Side-chain replacements in a minibinder against methionyl-tRNA formyltransferase

The surface covered by the binder on Chromobacterium violaceum methionyl-tRNA formyltransferase combined stretches rich in arginine and lysine with a patch of alanine, proline and histidine. All structures and binding effects described here were computed with a model rather than measured.

Target sequence: MKLIFAGTPEFAAAALRELIAAGHEIALVLTQPDRPAGRGMKLKPSPVKEVALAHGLRVEQPEKLRGNQEAQQMLRDIQADVMVVAAYGLILPQDVLDIPARGCLNIHASLLPRWRGAAPIQRAILAGDDETGITIMQMDVGLDTGDMLSIHPVAIAADETAATLHDKLAACGAQAIVETLGRLDRIVPRKQPEDGVTYAQKLSKAEAEVDWALPAEQVARAIRAYNPAPGAFTQLGGEPLKLWMASAEPGSAEPGAVVSADADGVLVGAGQGLVRVSVLQAAGGKRLAARDFVAGKSLPAGTRLGV

Starting binder sequence: MNLLEMDFEEFMEKLGGDPAAFLNIIQYRVEELMEEYGGDNEYLKDLLEIVKFRQETELDDEDTMKDLFYDLVNFMR

A model of the two together, with the target as the first chain:
Amino acid sequence: MKLIFAGTPEFAAAALRELIAAGHEIALVLTQPDRPAGRGMKLKPSPVKEVALAHGLRVEQPEKLRGNQEAQQMLRDIQADVMVVAAYGLILPQDVLDIPARGCLNIHASLLPRWRGAAPIQRAILAGDDETGITIMQMDVGLDTGDMLSIHPVAIAADETAATLHDKLAACGAQAIVETLGRLDRIVPRKQPEDGVTYAQKLSKAEAEVDWALPAEQVARAIRAYNPAPGAFTQLGGEPLKLWMASAEPGSAEPGAVVSADADGVLVGAGQGLVRVSVLQAAGGKRLAARDFVAGKSLPAGTRLGV
Amino acid sequence: MNLLEMDFEEFMEKLGGDPAAFLNIIQYRVEELMEEYGGDNEYLKDLLEIVKFRQETELDDEDTMKDLFYDLVNFMR
Repeated sequence: MKLIFAGTPEFAAAALRELIAAGHEIALVLTQPDRPAGRGMKLKPSPVKEVALAHGLRVEQPEKLRGNQEAQQMLRDIQADVMVVAAYGLILPQDVLDIPARGCLNIHASLLPRWRGAAPIQRAILAGDDETGITIMQMDVGLDTGDMLSIHPVAIAADETAATLHDKLAACGAQAIVETLGRLDRIVPRKQPEDGVTYAQKLSKAEAEVDWALPAEQVARAIRAYNPAPGAFTQLGGEPLKLWMASAEPGSAEPGAVVSADADGVLVGAGQGLVRVSVLQAAGGKRLAARDFVAGKSLPAGTRLGV
Repeated sequence: MNLLEMDFEEFMEKLGGDPAAFLNIIQYRVEELMEEYGGDNEYLKDLLEIVKFRQETELDDEDTMKDLFYDLVNFMR
């Protein structure tokens, strides 16, 4: 199948590698422009561009596609069967979506219609979902609203972080797009149902401040969902304390009150239950397992976090 | 570019406010320091993980970029 591939980060590069290995003709790779990097501000290629150059593929890097007649004519001249899109970062206007003979297919990191938008990986963990996955979707001009071609579930482990889930979804997405293209003629696209639509809004630092009044399960999920970015945090003696790994346990204590601090964790009261924090980072320090953290920092019972 | 001689706002101004350029330069500096201090420095490995994840997920909130900037600058001091 003759493809145009559009993507920028490693999530997309994983898919490009699998499409090449499957023997598809990649007639053109679109990626965002090289950005300044390093000493002297030399330009650095994206992960997708690095893969494309390593395989001798043609690369184009327009600043935008909307209103860019030269870029759009170049895309028409390719006469691609499909454009595969993964985390490209530019808006594809209707004129571009119509160019490939069979349209544009997106690799989306949720089970649509749940978690449309920017942060599906983190929002799935925050919400306490037991699974997420990859949806291969026919693109339209809406925000992840197009017809679904295939669904590929991925379990969310009890100790899942955003980093570990991202890597699982990147691998799943790369396999999913190859599989879906191989059976594209036999797929009947399905319109997304109106039931179950949720939106994955961008994350902010403000929401990463731990609210100890929430149930322990929700606090523990937030700590894992914000790992490694934006980074969950609380206050200890007026200084930020970053929290990188946690689990919930039964028990009761005042929200934010340290119950105990030892090699097995810093145990903190939540609105319901207790949160065992196992990896912590003091201001100006490094990430430490609880064993090493408590050796260097006193946290007697009754210490209040979040004040 | 000397990160020890400017604050976050000056640094971002020199980059035209471009988050991708910011993350690329932070990545370069962290990788350079990892080479100087050996590849096993856990603080630098953790910073690199954060930078790469932000590049993957387009987390471009100014407050969190500012935190990342000062995490690196404070290591260098």

The second helix of the 77-residue binder lay along the target from Arg35 to Lys44. Its third helix ran from target Arg287 past Pro228 and His166 to Glu10, while the following loop and fourth helix met Lys202 to Lys205 and Lys242. Each step was compared with the template, the best design up to that point.

1. The first step combined I50M and L59N. Binder Ile50 grazed target Pro228, Trp244 and Arg287, and binder Leu59 rested on Leu203 and Ala229. The pair was predicted to be severely damaging, and the starting design remained the template. No reliable binding arrangement emerged. A polar asparagine may have suited the nonpolar neighbors of position 59 poorly, although the methionine could also have been responsible.

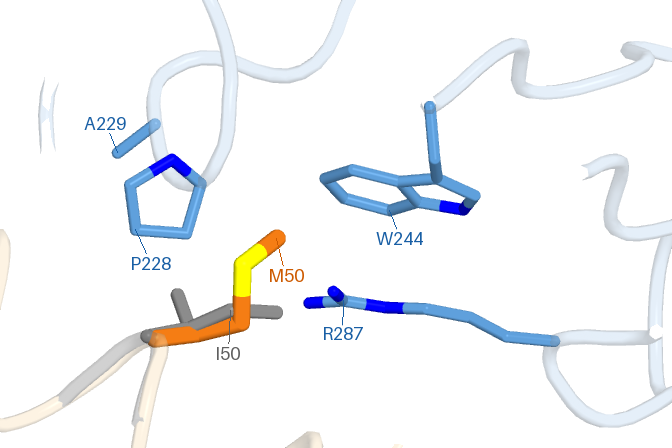
I50M near target Pro228, Ala229, Trp244 and Arg287, with the variant overlaid on the earlier pose (old side chain gray, new one orange, target residues blue). Throughout, dashed lines are the polar contacts of just the one model drawn; the text follows the consensus of the predictions, so the two can differ.

2. G39Y and T57V replaced binder Gly39, which had no stable target contact, and Thr57, which brushed target Gln122. The calculation favored this variant, and it became the template. Neither position gained a contact, but nearby binder Glu58 formed a salt bridge with target Lys202 and Leu59 shifted from Ala229 to Pro230, while the bridge from binder Asp18 to Arg35 disappeared. The benefit may have been indirect and could not be assigned to either replacement.

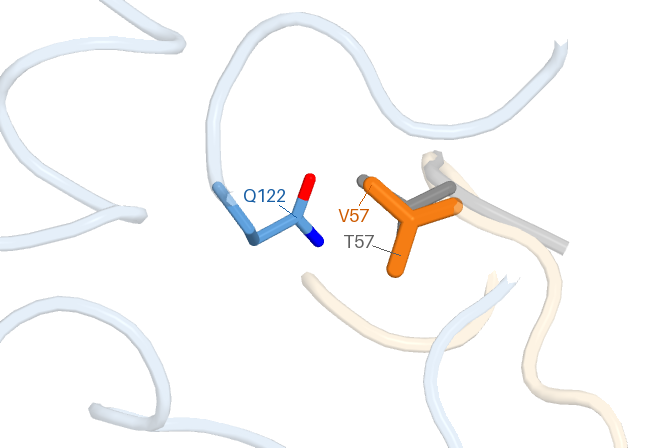
T57V beside target Gln122.

3. N24D was paired with D60Y. Binder Asn24 hydrogen-bonded to the backbone of target Pro36 and touched Ala37 and Lys44; binder Asp60 lay against Lys202 and shared a backbone hydrogen bond with Leu203. These replacements were disfavored by the calculation and discarded. Asp24 formed salt bridges with target Arg35 and Lys44 but lost the Pro36 bond, since a carboxylate cannot donate one. Tyr60 held no steady contact, and binder Glu32 lost its bridge to Arg39. The new charge pairs apparently failed to offset these losses.

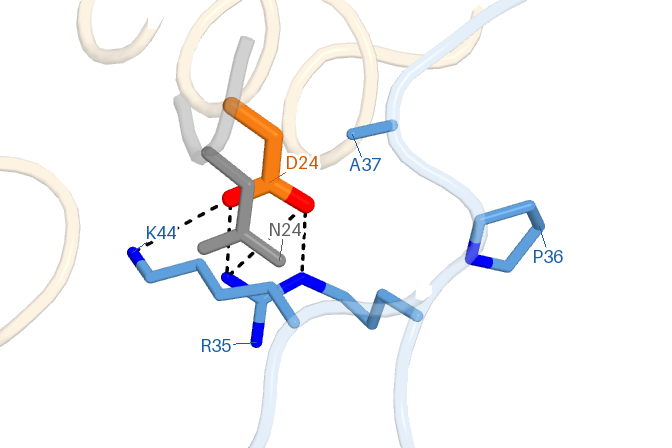
N24D among target Arg35, Pro36, Ala37 and Lys44.

4. I50D and T64Y altered binder Ile50, at the edge of target Pro228 and Trp244, and Thr64, which sat against Lys205 and Pro230. Heavy damage was predicted, so the template stood. The model could not place the variant with confidence. A charge in largely nonpolar surroundings and a bulky ring in a threonine's space were both plausible causes.

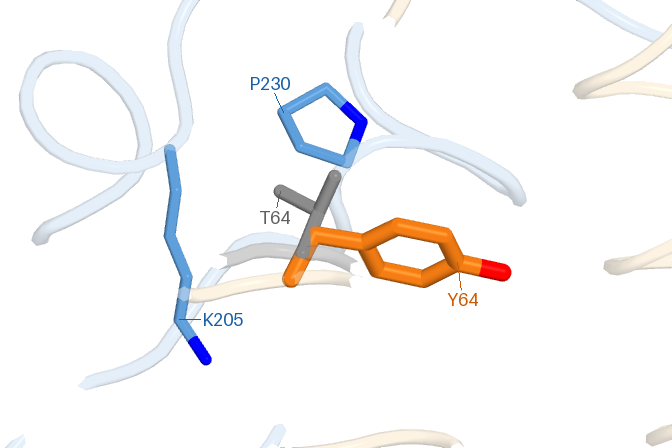
T64Y beside target Lys205 and Pro230.

5. N24D returned, now with L59F. Binder Asn24 supplied the bond to target Pro36, and Leu59 contacted Leu203 and Pro230. The combination was predicted to be damaging and was not retained. Phe59 kept both contacts and added target Ala229, whereas Asp24 only touched Lys44, and binder Asp60 left Lys202. Both aspartate variants had lost the Pro36 bond, which suggested a role for the amide, though neither isolated it.

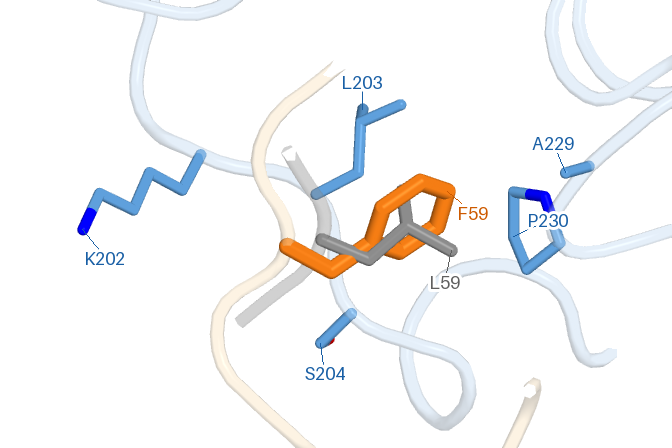
L59F near target Leu203, Ala229 and Pro230.

6. In A21R and I50V, the residues replaced were binder Ala21, which lay on target Pro36, and the lightly contacting Ile50. The calculation strongly disfavored the variant, which was dropped. Its placement on the target was uncertain. Arginine brought bulk and positive charge toward an already basic stretch, while valine may have left a gap in the packing around position 50.

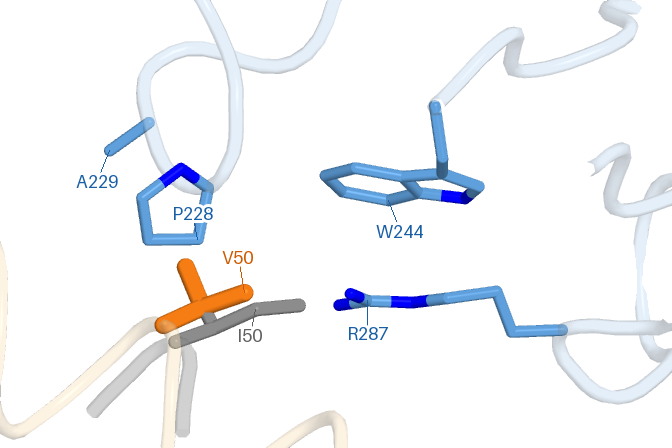
I50V near target Pro228, Ala229, Trp244 and Arg287.

7. E49L accompanied L59N in this step. Binder Glu49 rested on target Pro228 and paired with Arg287, and Leu59 lay on Leu203 and Pro230. The template was kept, as the replacements were predicted to be highly damaging. No dependable complex was obtained. Leucine could not preserve the salt bridge, and asparagine offered less nonpolar surface; either loss might have sufficed.

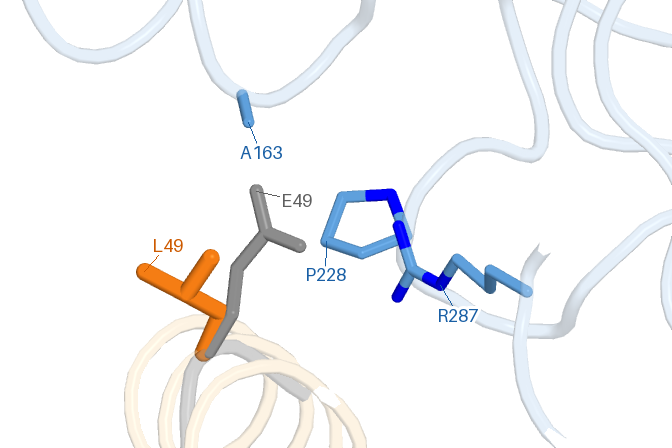
E49L near target Ala163, Pro228 and Arg287, with the variant overlaid on the earlier pose.

8. E56P was combined with D67E. Binder Glu56 sat against target Pro9, hydrogen-bonding to the backbone of Glu10 and Phe11 and to His166, while binder Asp67 bridged to Lys205. This pair was sharply disfavored and set aside. The model found no convincing pose. Proline could not reproduce the glutamate's bonds and tends to distort helices, making it a likelier cause than the conservative change at position 67.

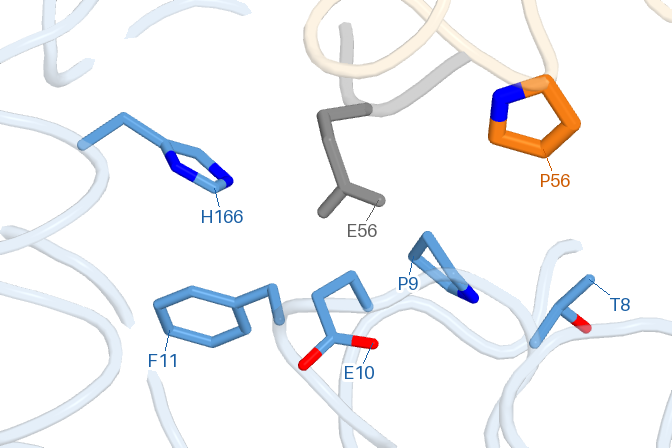
E56P near target Pro9, Glu10, Phe11 and His166, with the variant overlaid on the earlier pose.

9. A20Q and E49T changed binder Ala20, in contact with target Arg35, and Glu49, the partner of Arg287. The predicted damage was large, and neither replacement was carried forward. Gln20 still touched Arg35, but Thr49 lost the salt bridge and scarcely reached Pro228. Binder Asp46 also lost its bridge to Arg287, and Gln27 its bond to Lys44. The loss of both acidic partners of Arg287 offered a likely explanation.

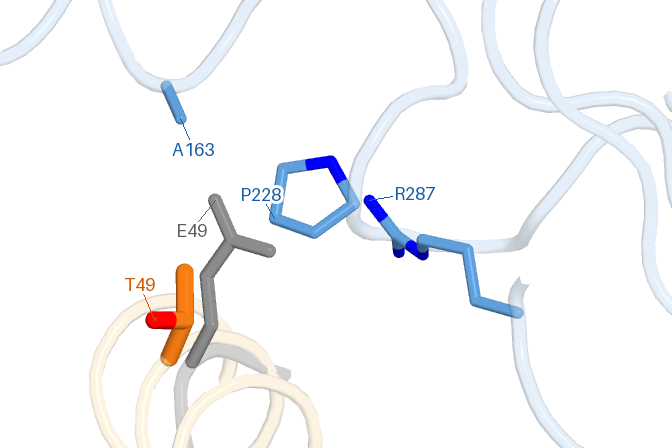
E49T near target Ala163, Pro228 and Arg287.

10. I50L and F53L placed leucine at two positions of the third helix. Binder Ile50 made only marginal contacts, whereas Phe53 spanned target Ala162, Ala163, His166, Pro228 and Ala229. The calculation weighed heavily against the variant, leaving the template unchanged. No trustworthy pose resulted. Leucine may have been too small to substitute for the ring, although every variant altered at position 50 had fared as poorly.

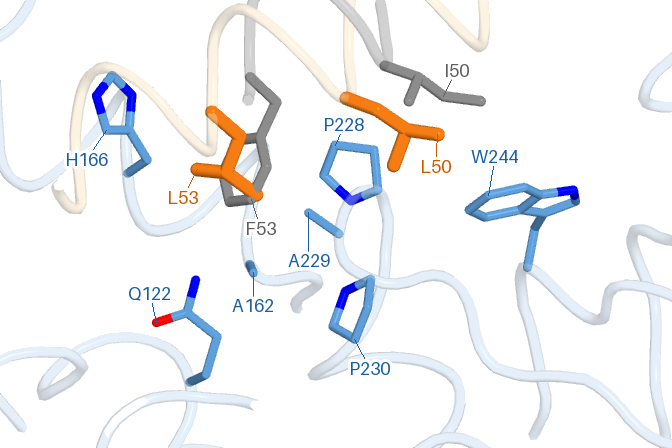
F53L and I50L near target Ala162, His166, Pro228, Ala229 and Trp244.

11. F53M was tested with D71E. Binder Phe53 covered the patch between target His166 and Pro228, and Asp71 formed a salt bridge with Lys242. These replacements were predicted to be very damaging and were rejected. The binder's position was left unresolved. Because glutamate preserved the charge, suspicion fell mainly on the exchange of a flat, rigid ring for flexible methionine.

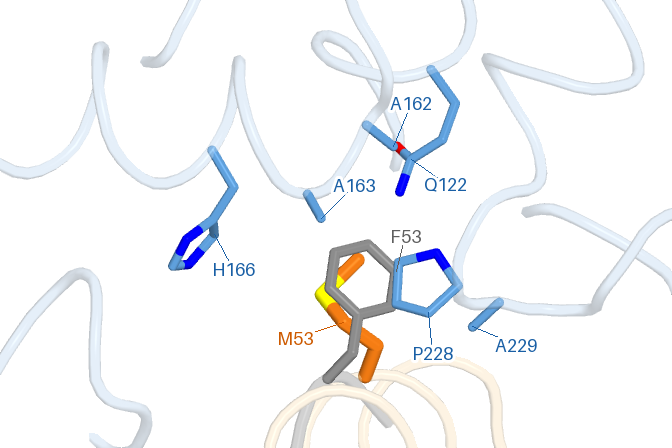
F53M near target Ala162, Ala163, His166, Pro228 and Ala229.

12. D60E and D67V replaced binder Asp60, which contacted target Lys202 and Leu203, and Asp67, which paired with Lys205. Strongly disfavored by the calculation, the variant did not displace the template. It yielded no credible complex. Valine removed a charge facing a lysine and is a weak helix former, though the longer acid in the loop may also have contributed.

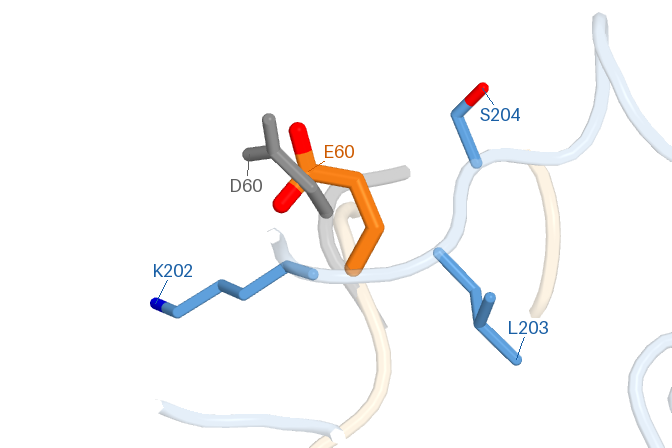
D60E beside target Lys202, Leu203 and Ser204.

13. N24H and E49P changed binder Asn24, bonded to target Pro36, and Glu49, bridged to Arg287. A severe penalty was predicted, and the template was retained. Again the binder could not be docked reliably. Proline removed the charge and probably disturbed the third helix, so little could be concluded about the histidine.

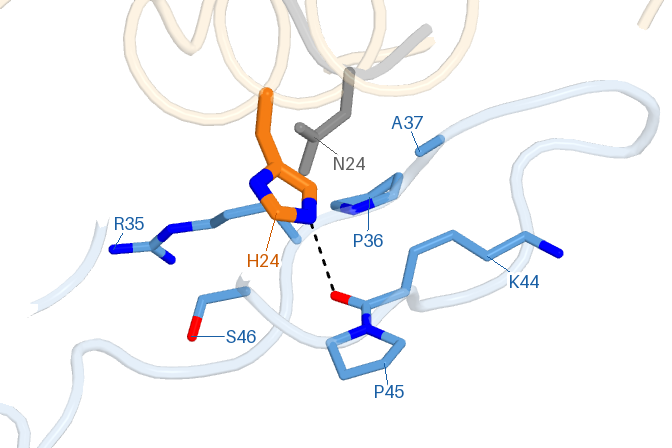
N24H near target Arg35, Pro36, Ala37 and Lys44.

14. V30I was paired with R54M. Binder Val30 had no persistent target contact, and Arg54 lay against target Ala229. The pair was predicted to be highly advantageous and became the new template. Ile30 likewise lacked a steady contact, and Met54 kept Ala229. Binder Ile50 settled onto Pro228, Leu59 regained Ala229 as Phe53 left it, and Asp60 took over the Lys202 bridge from Glu58. Methionine plausibly suited this nonpolar spot on a basic surface better than arginine, but Ile30 may have helped through the binder's own packing.

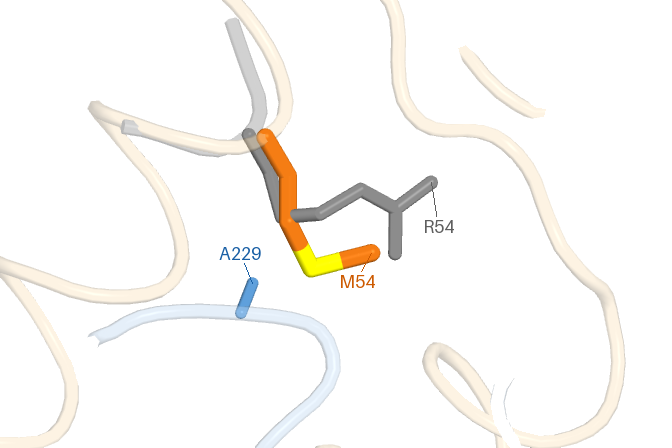
R54M beside target Ala229.

15. E56N and V57F altered binder Glu56, with its bonds to target Glu10, Phe11 and His166, and Val57, which just reached Gln122. The calculation disfavored them, and the template from step 14 stood. Asn56 kept the Glu10 bond but lost the other two. Phe57 packed against target Ile121, Gln122 and His166, while binder Phe53 lost His166 and Leu59 lost Leu203 and Pro230. The shorter amide probably reached too little of the site, and the added ring may have displaced its neighbors.

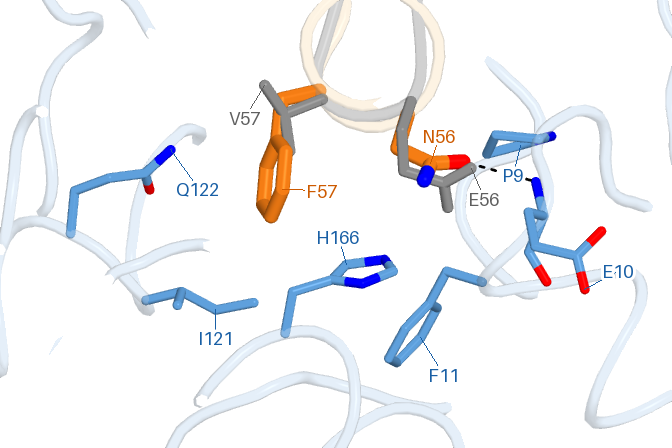
E56N and V57F near target Pro9, Glu10, Phe11, Ile121, Gln122 and His166.

16. L15I and A21V replaced binder Leu15 and Ala21, which grazed target Met41 and Pro36, respectively. They were predicted to be tolerated, with no clear gain, and were not adopted. Val21 packed on Pro36, while Ile15 made no steady contact. These peripheral contacts apparently mattered little, or their changes canceled.

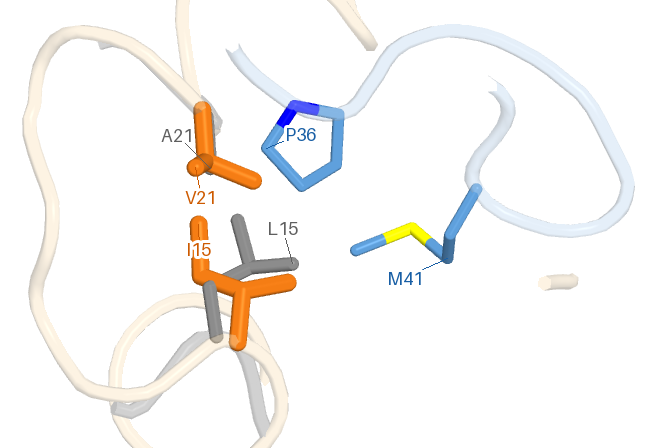
A21V and L15I near target Pro36 and Met41.

The best design overall came from step 14 and carried V30I, G39Y, R54M and T57V. It was strongly favored over the starting design, and its interface was predicted with confidence.

Final binder sequence: MNLLEMDFEEFMEKLGGDPAAFLNIIQYRIEELMEEYGYDNEYLKDLLEIVKFMQEVELDDEDTMKDLFYDLVNFMR

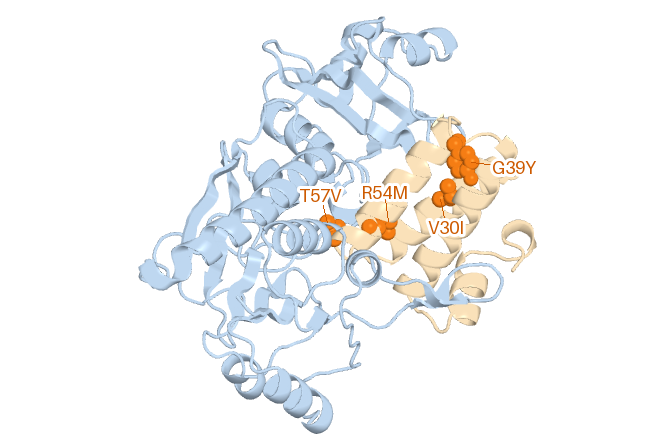
The whole final complex, with the target pale blue, the binder pale orange and the side chains that differ from the start shown as orange spheres.

Because replacements always came in pairs, the preferences of single positions remained inferences. The predictions favored a nonpolar center on the binder: an aromatic Phe53 over target Ala162, Ala163, His166 and Pro228, supported by Ile50 on Pro228, Met54 on Ala229 and Leu59 on Leu203, Ala229 and Pro230. Around it they favored acidic binder residues facing basic target ones, with Asp46 and Glu49 at Arg287, Asp60 at Lys202, Asp67 at Lys205, and Asp67 and Asp71 at Lys242. Backbone hydrogen bonds appeared to call for a long acid at binder position 56, reaching target Glu10 and Phe11, and an amide at position 24, reaching Pro36. The changes to avoid, according to the calculations, were those that replaced Ile50 or Phe53, made position 59 polar, removed the interface acids or put proline in the third helix.